# Reading a minibinder interface on protein-glutamate methylesterase

A lysine at the end of a target helix stands out at this site, offering a binder a positive charge, a hydrocarbon stem and an accessible backbone. It borders a patch of leucine and valine ringed by other charged residues. The target is protein-glutamate methylesterase from Bacteroidota, possibly a single domain of it, and the binder is an 87-residue helical miniprotein.

Target sequence: MQYEAVVIGVSAGGLAALSGILKELPVDFALPVIIIQHRSREERTLLEEVMQAKCRIRIKQADEKERIERSVVYFAPADYHLLIEKDRSFSLSRDMPVNFSRPSVDVLFMAASEVYGDRLIAMILTGAGKDGAEGVRAVRQRGGLTVAQDPEDAFFPDMPRAAIETGCVQYILKPTELKNLLLNIGGK

Starting binder: HHYTRDEVMGMLDRVVDRAKEKIPQAEAALAEARGAGASKKVIDDAAVRESQLKRAKALAKKYKKMPGIESPQNVELIKLLLEVVYA

Modelled complex:
Amino acid sequence: MQYEAVVIGVSAGGLAALSGILKELPVDFALPVIIIQHRSREERTLLEEVMQAKCRIRIKQADEKERIERSVVYFAPADYHLLIEKDRSFSLSRDMPVNFSRPSVDVLFMAASEVYGDRLIAMILTGAGKDGAEGVRAVRQRGGLTVAQDPEDAFFPDMPRAAIETGCVQYILKPTELKNLLLNIGGK
Amino acid sequence: HHYTRDEVMGMLDRVVDRAKEKIPQAEAALAEARGAGASKKVIDDAAVRESQLKRAKALAKKYKKMPGIESPQNVELIKLLLEVVYA
């Protein structure tokens, strides 16, 4: 199976979890990585700068109409939903929050599943609430690979548990196993 | 735990001070690896380490000037900068 994109949804406790995974990715990692980290518009947008200081791979905030490139980690900007268009470019939306969140994991995952189909890897990591559960269902229905962080390992198990409860998560993995999965698929 | 601004300034000072301590060592390691004709991996790893330290120092100095840096999400990001310099 050839994968063409990784999408990740995280919330509370997510910065530490993401750091452990992303710092291990090589500069020439074969896939784009597209991330929803819940954050409010009033919080500083320091995330990309700090994560870049820990990582070899390029980290940036996703831009409107930007083409999605391999070997780049993209974070959704605060206060916009991040969508993927059929030509594999980003678009930003100011539609209502979903699951009380903007950006929402469900919104990205549903959009990505329509574009990448069975070539998509979707991961739900630590977080409060249930955002991502319907997104995981959509990814699985299109044949994508669906992964959740082991809830016993997550700082906030609610998001991984909600995803698992859909019955649409194929793998429940600890952080080291999540990292190894990504390195096996895109790290060569 | 809620961090005061003074506590966060102390954390940022630690990032700057540790980076200042480690940057000369990282620069020397990179120069030595290049001079000895080390493998691409060894040279790249040394270059990455030097870059990480310099970036962490620059960010910490910038963040000391920012109002509201003590917010909980920003504190979590500053903890990640500490990890960079103490790695």

All structures and outcomes here are model predictions, not experimental measurements.

That lysine is target Lys54, initially contacted by the binder's Gln52, Leu80, Glu83 and Val84. Each mutant is built on, and compared with, the template, meaning the best design so far. Residues belong to the binder unless marked as the target's.

## p.Gln73Met

The predicted effect of p.Gln73Met on affinity is beneficial. In helix 3, Gln73 rests only against target Glu43. Methionine keeps that contact and also reaches target Leu15, Arg39 and Leu47, suggesting that a flexible, nonpolar chain suits this partly hydrophobic recess. The mutant becomes the template.

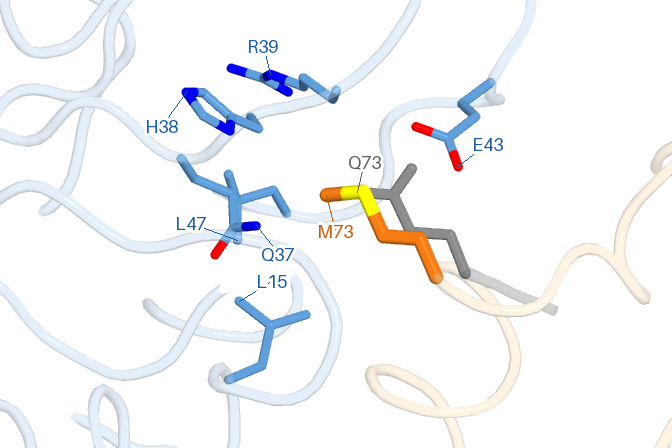
Close-up of p.Gln73Met, with the old side chain gray, the new one orange, and target residues including Leu15, Arg39, Glu43 and Leu47 blue. Throughout, dashed lines are the polar contacts of just the one model drawn; the text follows the consensus of the predictions, so the two can differ.

## p.Glu50Ala + p.Leu80Gln

Together, p.Glu50Ala + p.Leu80Gln raise predicted affinity. Position 50, in helix 2, has no lasting target contact before or after. In helix 3, Leu80 lies against target Leu15, Ser19, Val50 and Lys54, whereas glutamine hydrogen-bonds to that serine and lysine. An amide plausibly suits this polar rim, but neither substitution is tested alone. Both are carried forward.

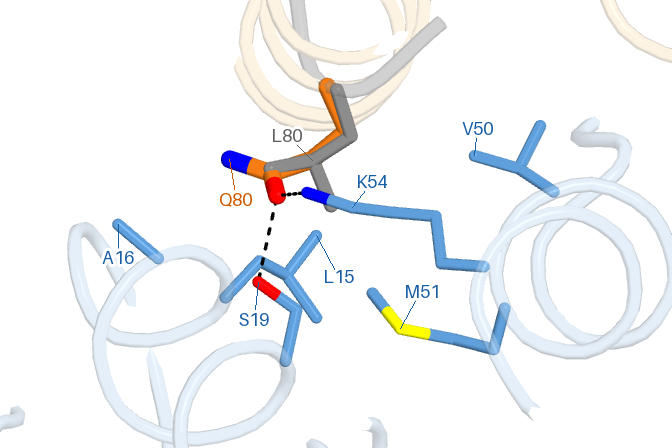
Substitution p.Leu80Gln beside target Leu15, Ser19, Val50 and Lys54.

## p.Gln52Arg + p.Arg55Trp + p.Glu83Leu

With p.Gln52Arg + p.Arg55Trp + p.Glu83Leu, the binder's modelled hold loosens sharply. Arg52 and Trp55 gain hydrogen bonds to the target backbone, but Arg52 brings its positive charge close to target Arg56. Leu83 cannot keep glutamate's salt bridge to target Lys54, and Lys62 loses its bridge to target Glu49. These electrostatic costs probably outweigh the gains.

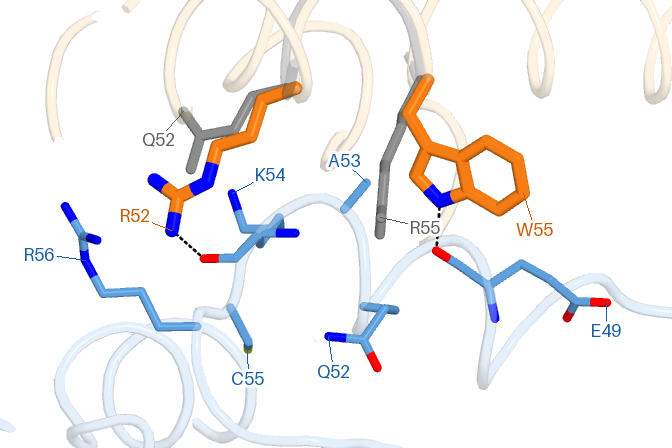
Substitutions p.Gln52Arg + p.Arg55Trp with target Glu49, Ala53, Lys54 and Arg56.

## p.Pro72His

One would expect the p.Pro72His mutant to bind far more weakly than the template. Pro72 only grazes target Glu43, and histidine finds no steady partner, so direct contacts explain little. Proline may help set the start of helix 3, which would fit the changes further away, where Lys62 and Tyr63 lose contacts with target Leu46.

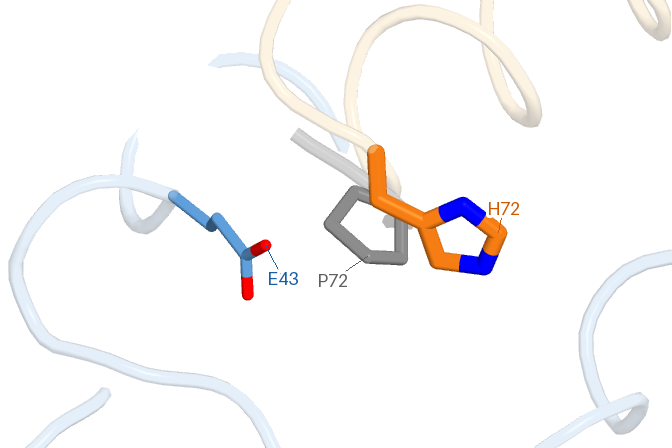
Substitution p.Pro72His near target Glu43.

## p.Arg55Leu + p.Tyr63Glu + p.Glu76Asp

The predicted effect of p.Arg55Leu + p.Tyr63Glu + p.Glu76Asp on affinity is severely detrimental. The mutant cannot be placed reliably, leaving only the template's contacts as clues. There, Arg55 touches target Ala53, Tyr63 covers target Leu46, and Glu76 hydrogen-bonds to the backbone of target Gly13, Gly14 and Leu15. Glu63 would put charge against a leucine, and the shorter Asp76 may fall short of that backbone.

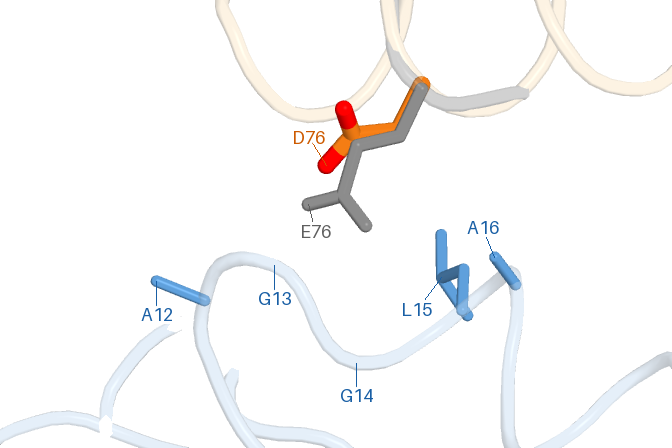
Substitution p.Glu76Asp, overlaid on the template's pose, with target Gly13, Gly14 and Leu15.

## p.Ser71Ala + p.Glu76Arg + p.Leu77Arg

Introducing p.Ser71Ala + p.Glu76Arg + p.Leu77Arg greatly lowers computed affinity, and no dependable bound arrangement emerges. Alanine lacks the hydroxyl that links Ser71, in a loop, to target Glu43, and Arg76 reverses a charge. Leu77 normally sits among target Leu15, Leu47 and Val50, where burying an arginine would probably be costly.

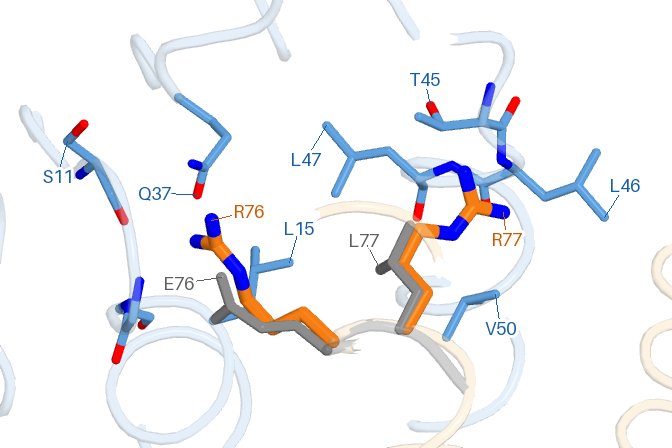
Substitutions p.Glu76Arg + p.Leu77Arg, overlaid on the template's pose, with target Gly13, Leu15, Leu47 and Val50.

## p.Asp45Leu + p.Leu59Arg + p.Met73Ile

With p.Asp45Leu + p.Leu59Arg + p.Met73Ile, the predicted hold becomes much looser, and the binder's position is uncertain. Helix 2 gives up the aspartate that pairs with target Arg56 and gains a charge where Leu59 meets target Glu49 and Val50. Branched isoleucine may also lack the reach of Met73.

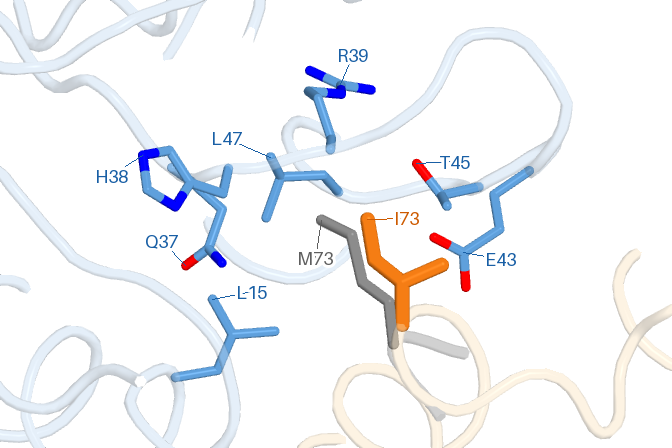
Substitution p.Met73Ile, overlaid on the template's pose, with target Gln37, Arg39, Thr45 and Leu47.

## p.Lys62Leu + p.Met73His + p.Val84Asp

One would expect p.Lys62Leu + p.Met73His + p.Val84Asp to weaken binding greatly. Without a trustworthy complex, the reasons are tentative. Leu62 cannot form a salt bridge with target Glu49, a rigid histidine may fit methionine's recess poorly, and Asp84 removes a nonpolar contact surface for target Lys54.

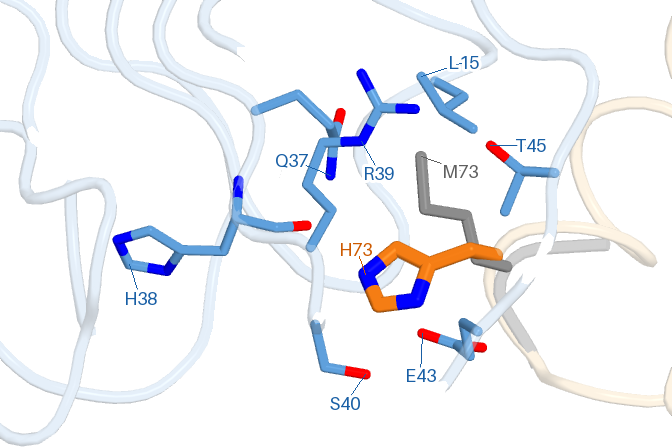
Substitution p.Met73His, overlaid on the template's pose, with target Gln37, Arg39, Glu43 and Thr45.

## p.Lys62Tyr + p.Leu77Tyr

The computed effect of p.Lys62Tyr + p.Leu77Tyr on affinity is strongly detrimental, and the new contacts are unresolved. Tyr62 lacks the charge that pairs with target Glu49. Tyr77 may be too bulky for the space leucine fills among target Leu15, Leu47 and Val50.

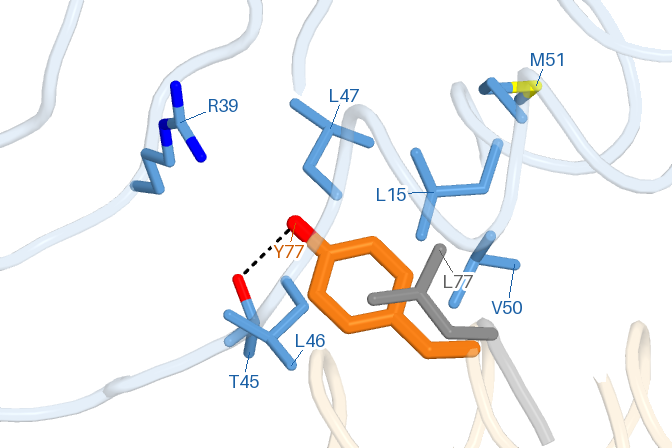
Substitution p.Leu77Tyr with target Leu15, Leu47 and Val50.

## p.Gln80Leu + p.Val84Glu

The pair p.Gln80Leu + p.Val84Glu leaves predicted affinity about unchanged. Leu80 trades glutamine's side-chain hydrogen bonds for packing against target Leu15 and Ser19, while its backbone bonds to target Lys54. Glu84 replaces valine's packing on that lysine with a salt bridge. The two changes may offset each other, or both may matter little. The template keeps Gln80 and Val84.

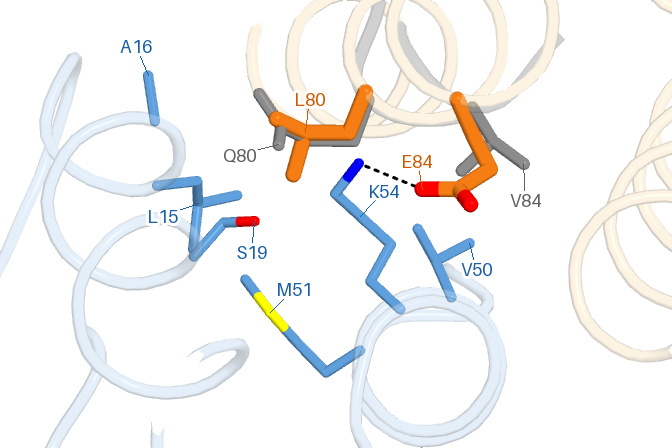
Substitutions p.Gln80Leu + p.Val84Glu beside target Leu15, Ser19 and Lys54.

## p.Lys62Ile + p.Leu81Tyr + p.Glu83Trp

With p.Lys62Ile + p.Leu81Tyr + p.Glu83Trp, the modelled hold loosens drastically, and no convincing placement remains. The charged partners of target Glu49 and Lys54 are both removed, and a larger ring replaces Leu81 beside target Val50. Lost charge pairing, crowding or both could be responsible.

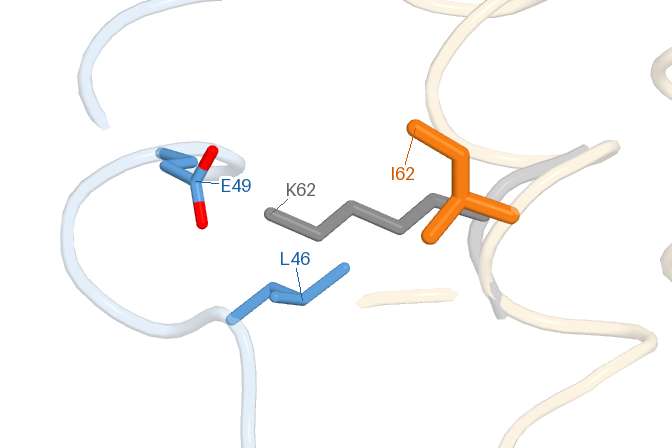
Substitution p.Lys62Ile, overlaid on the template's pose, with target Leu46 and Glu49.

## p.Tyr63Phe + p.Met73Tyr + p.Glu83Trp

One would expect the p.Tyr63Phe + p.Met73Tyr + p.Glu83Trp mutant to bind much more weakly than the template. Phe63 still covers target Leu46 but loses the hydrogen bond to its backbone. Tyr73 bonds to the backbone of target Glu43 and Thr45, yet gives up methionine's contacts with target Gln37, Arg39 and Leu47. Trp83 merely brushes target Lys54, with no salt bridge. Any of these losses could contribute.

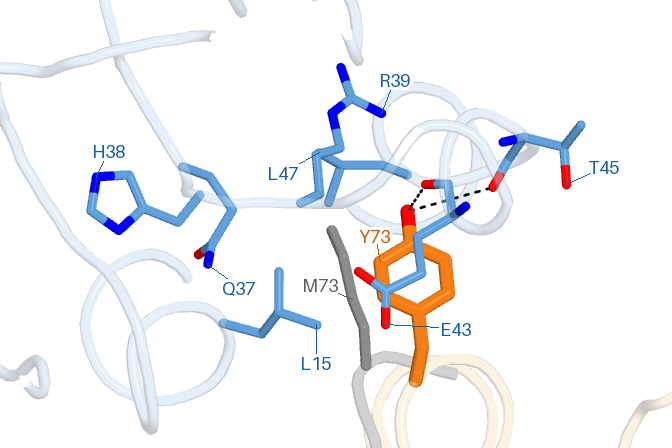
Substitution p.Met73Tyr with target Gln37, Arg39, Glu43 and Thr45.

## p.Leu59Tyr + p.Glu76Lys

The expected effect of p.Leu59Tyr + p.Glu76Lys on affinity is heavily detrimental, with the bound geometry left in doubt. Tyrosine may crowd target Glu49 and Val50. Lysine cannot accept hydrogen bonds as glutamate does, so it probably suits the backbone around target Gly14 poorly.

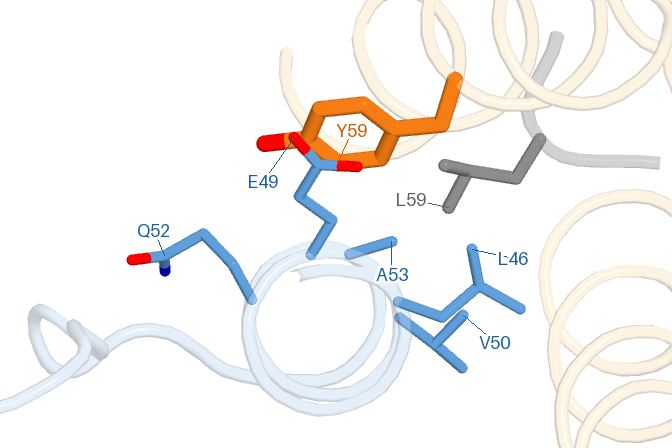
Substitution p.Leu59Tyr with target Leu46, Glu49 and Val50.

## p.Met66Val

On its own, p.Met66Val keeps computed affinity about the same. From the loop between helices 2 and 3, Met66 lies across target Arg44, Thr45 and Leu46. Valine loses only the threonine contact, so a smaller nonpolar side chain seems sufficient. The template retains methionine.

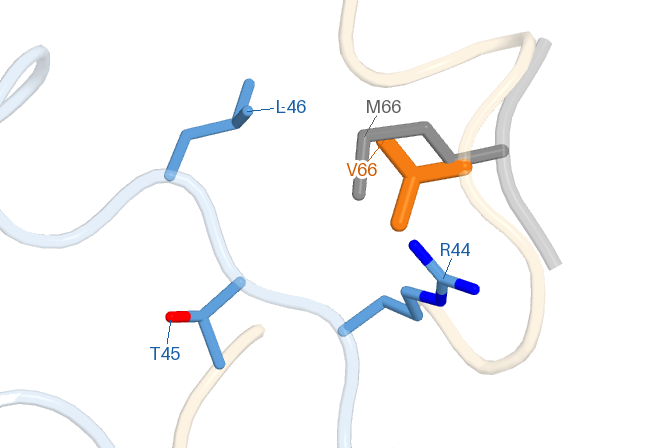
Substitution p.Met66Val beside target Arg44, Thr45 and Leu46.

## p.Asn74Tyr

With p.Asn74Tyr, the predicted hold loosens greatly. Early in helix 3, Asn74 hydrogen-bonds to the backbone of target Arg44 and touches target Thr45. Tyrosine instead bonds to the backbone of target Glu42 and leans on target Leu46, which loses contacts with Lys62 and Tyr63. The large ring appears to win its contacts at its neighbours' expense.

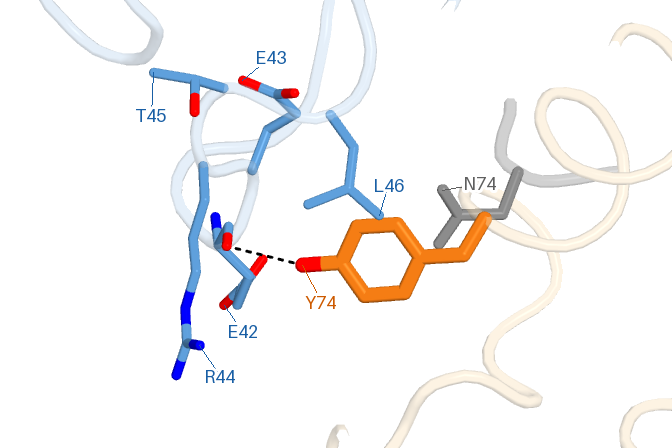
Substitution p.Asn74Tyr with target Glu42, Arg44, Thr45 and Leu46.

## p.Tyr63Trp + p.Met73Arg

One would expect far weaker binding with p.Tyr63Trp + p.Met73Arg, and the model settles on no clear complex. Tryptophan adds bulk and removes tyrosine's hydroxyl beside target Leu46. Arg73 would probably bring a like charge close to target Arg39.

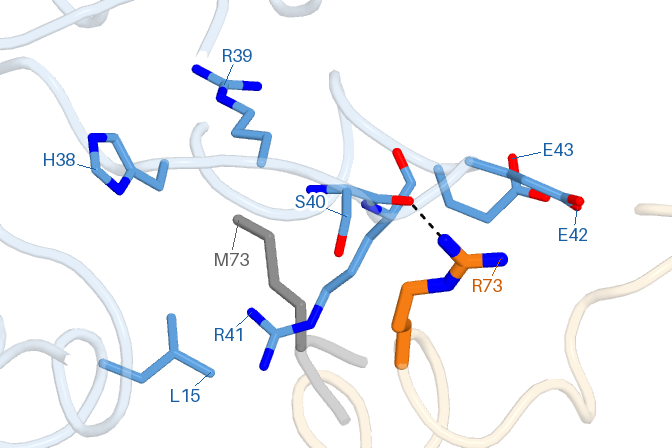
Substitution p.Met73Arg with target Leu15, Arg39 and Glu43.

## p.Val8Thr + p.Gln52His + p.Leu59Ala

The predicted effect of p.Val8Thr + p.Gln52His + p.Leu59Ala on affinity is beneficial. In the template, the binder's Gln52 only skims the surface. Histidine nestles against target Ala53, Lys54 and Cys55, hydrogen-bonding to the backbone of that alanine and cysteine. Ala59 gives up leucine's packing on target Glu49 and Val50, while position 8, in helix 1, still makes no steady contact. His52 is a plausible source of the gain, though no mutant isolates it. All three enter the template.

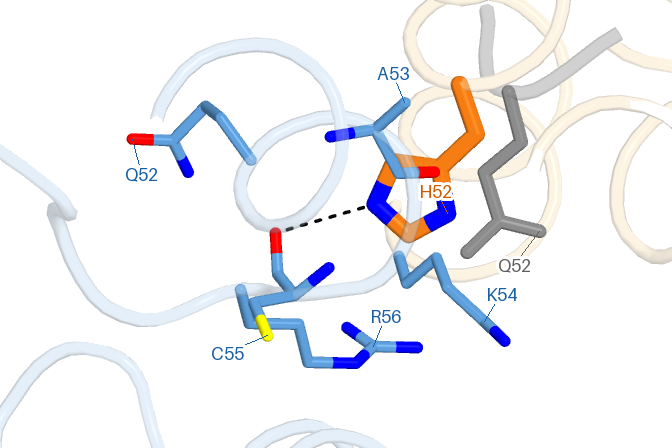
Substitution p.Gln52His beside target Ala53, Lys54 and Cys55.

## p.His52Met + p.Met66Glu

Combining p.His52Met + p.Met66Glu steeply lowers predicted affinity. Met52 touches the same residues as histidine but loses its hydrogen bonds. Glu66 gains a salt bridge with target Arg44 at the cost of packing along target Arg44, Thr45 and Leu46. Either loss could explain the decline, and the template stands.

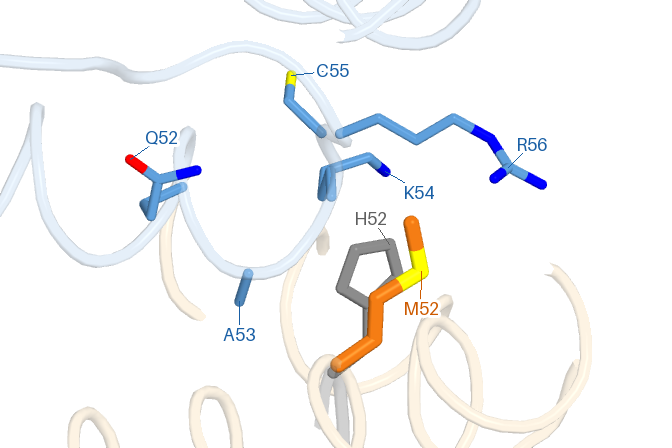
Substitution p.His52Met beside target Ala53, Lys54 and Cys55.

## What this target wants from a binder

The best design carries p.Val8Thr + p.Glu50Ala + p.Gln52His + p.Leu59Ala + p.Gln73Met + p.Leu80Gln. It has a confidently modelled interface and is predicted to bind far better than the starting binder.

Final binder: HHYTRDETMGMLDRVVDRAKEKIPQAEAALAEARGAGASKKVIDDAAVRASHLKRAKAAAKKYKKMPGIESPMNVELIKQLLEVVYA

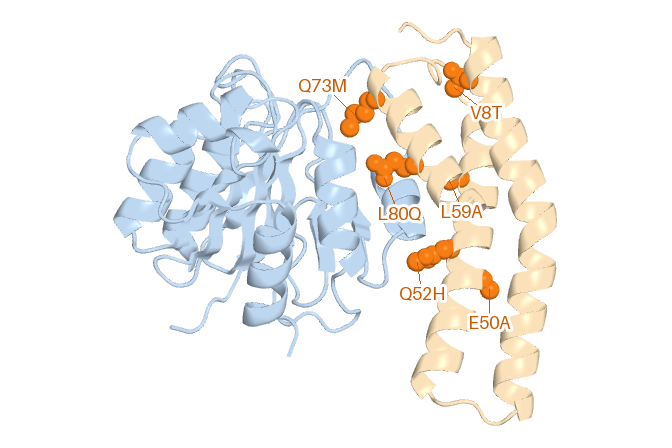
The whole final complex, with the target pale blue, the binder pale orange, and side chains that differ from the start as orange spheres.

The predictions favor a nonpolar centre. Flexible Met73, the only improvement tested alone, reaches toward target Leu15 and Arg39, while Leu77 and Leu81 together cover target Leu15, Leu47 and Val50. Tyr63 and either methionine or valine at position 66 lie against target Leu46.

Around that centre, they favor side chains that hydrogen-bond to the target backbone, such as His52, Tyr63 and compact Asn74, along with proline at position 72. The best design also keeps Glu76 and pairs Asp45, Lys62 and Glu83 with target Arg56, Glu49 and Lys54, respectively. Positions 80 and 84 do about equally well as glutamine with valine or as leucine with glutamate.

The predictions argue most directly against histidine at 72 and tyrosine at 74. Combined mutants, where blame is harder to assign, also caution against rings or positive charge at 73 and 77, acidic residues at 63 and 66, charge reversal at 76, and removing the salt bridges at the rim.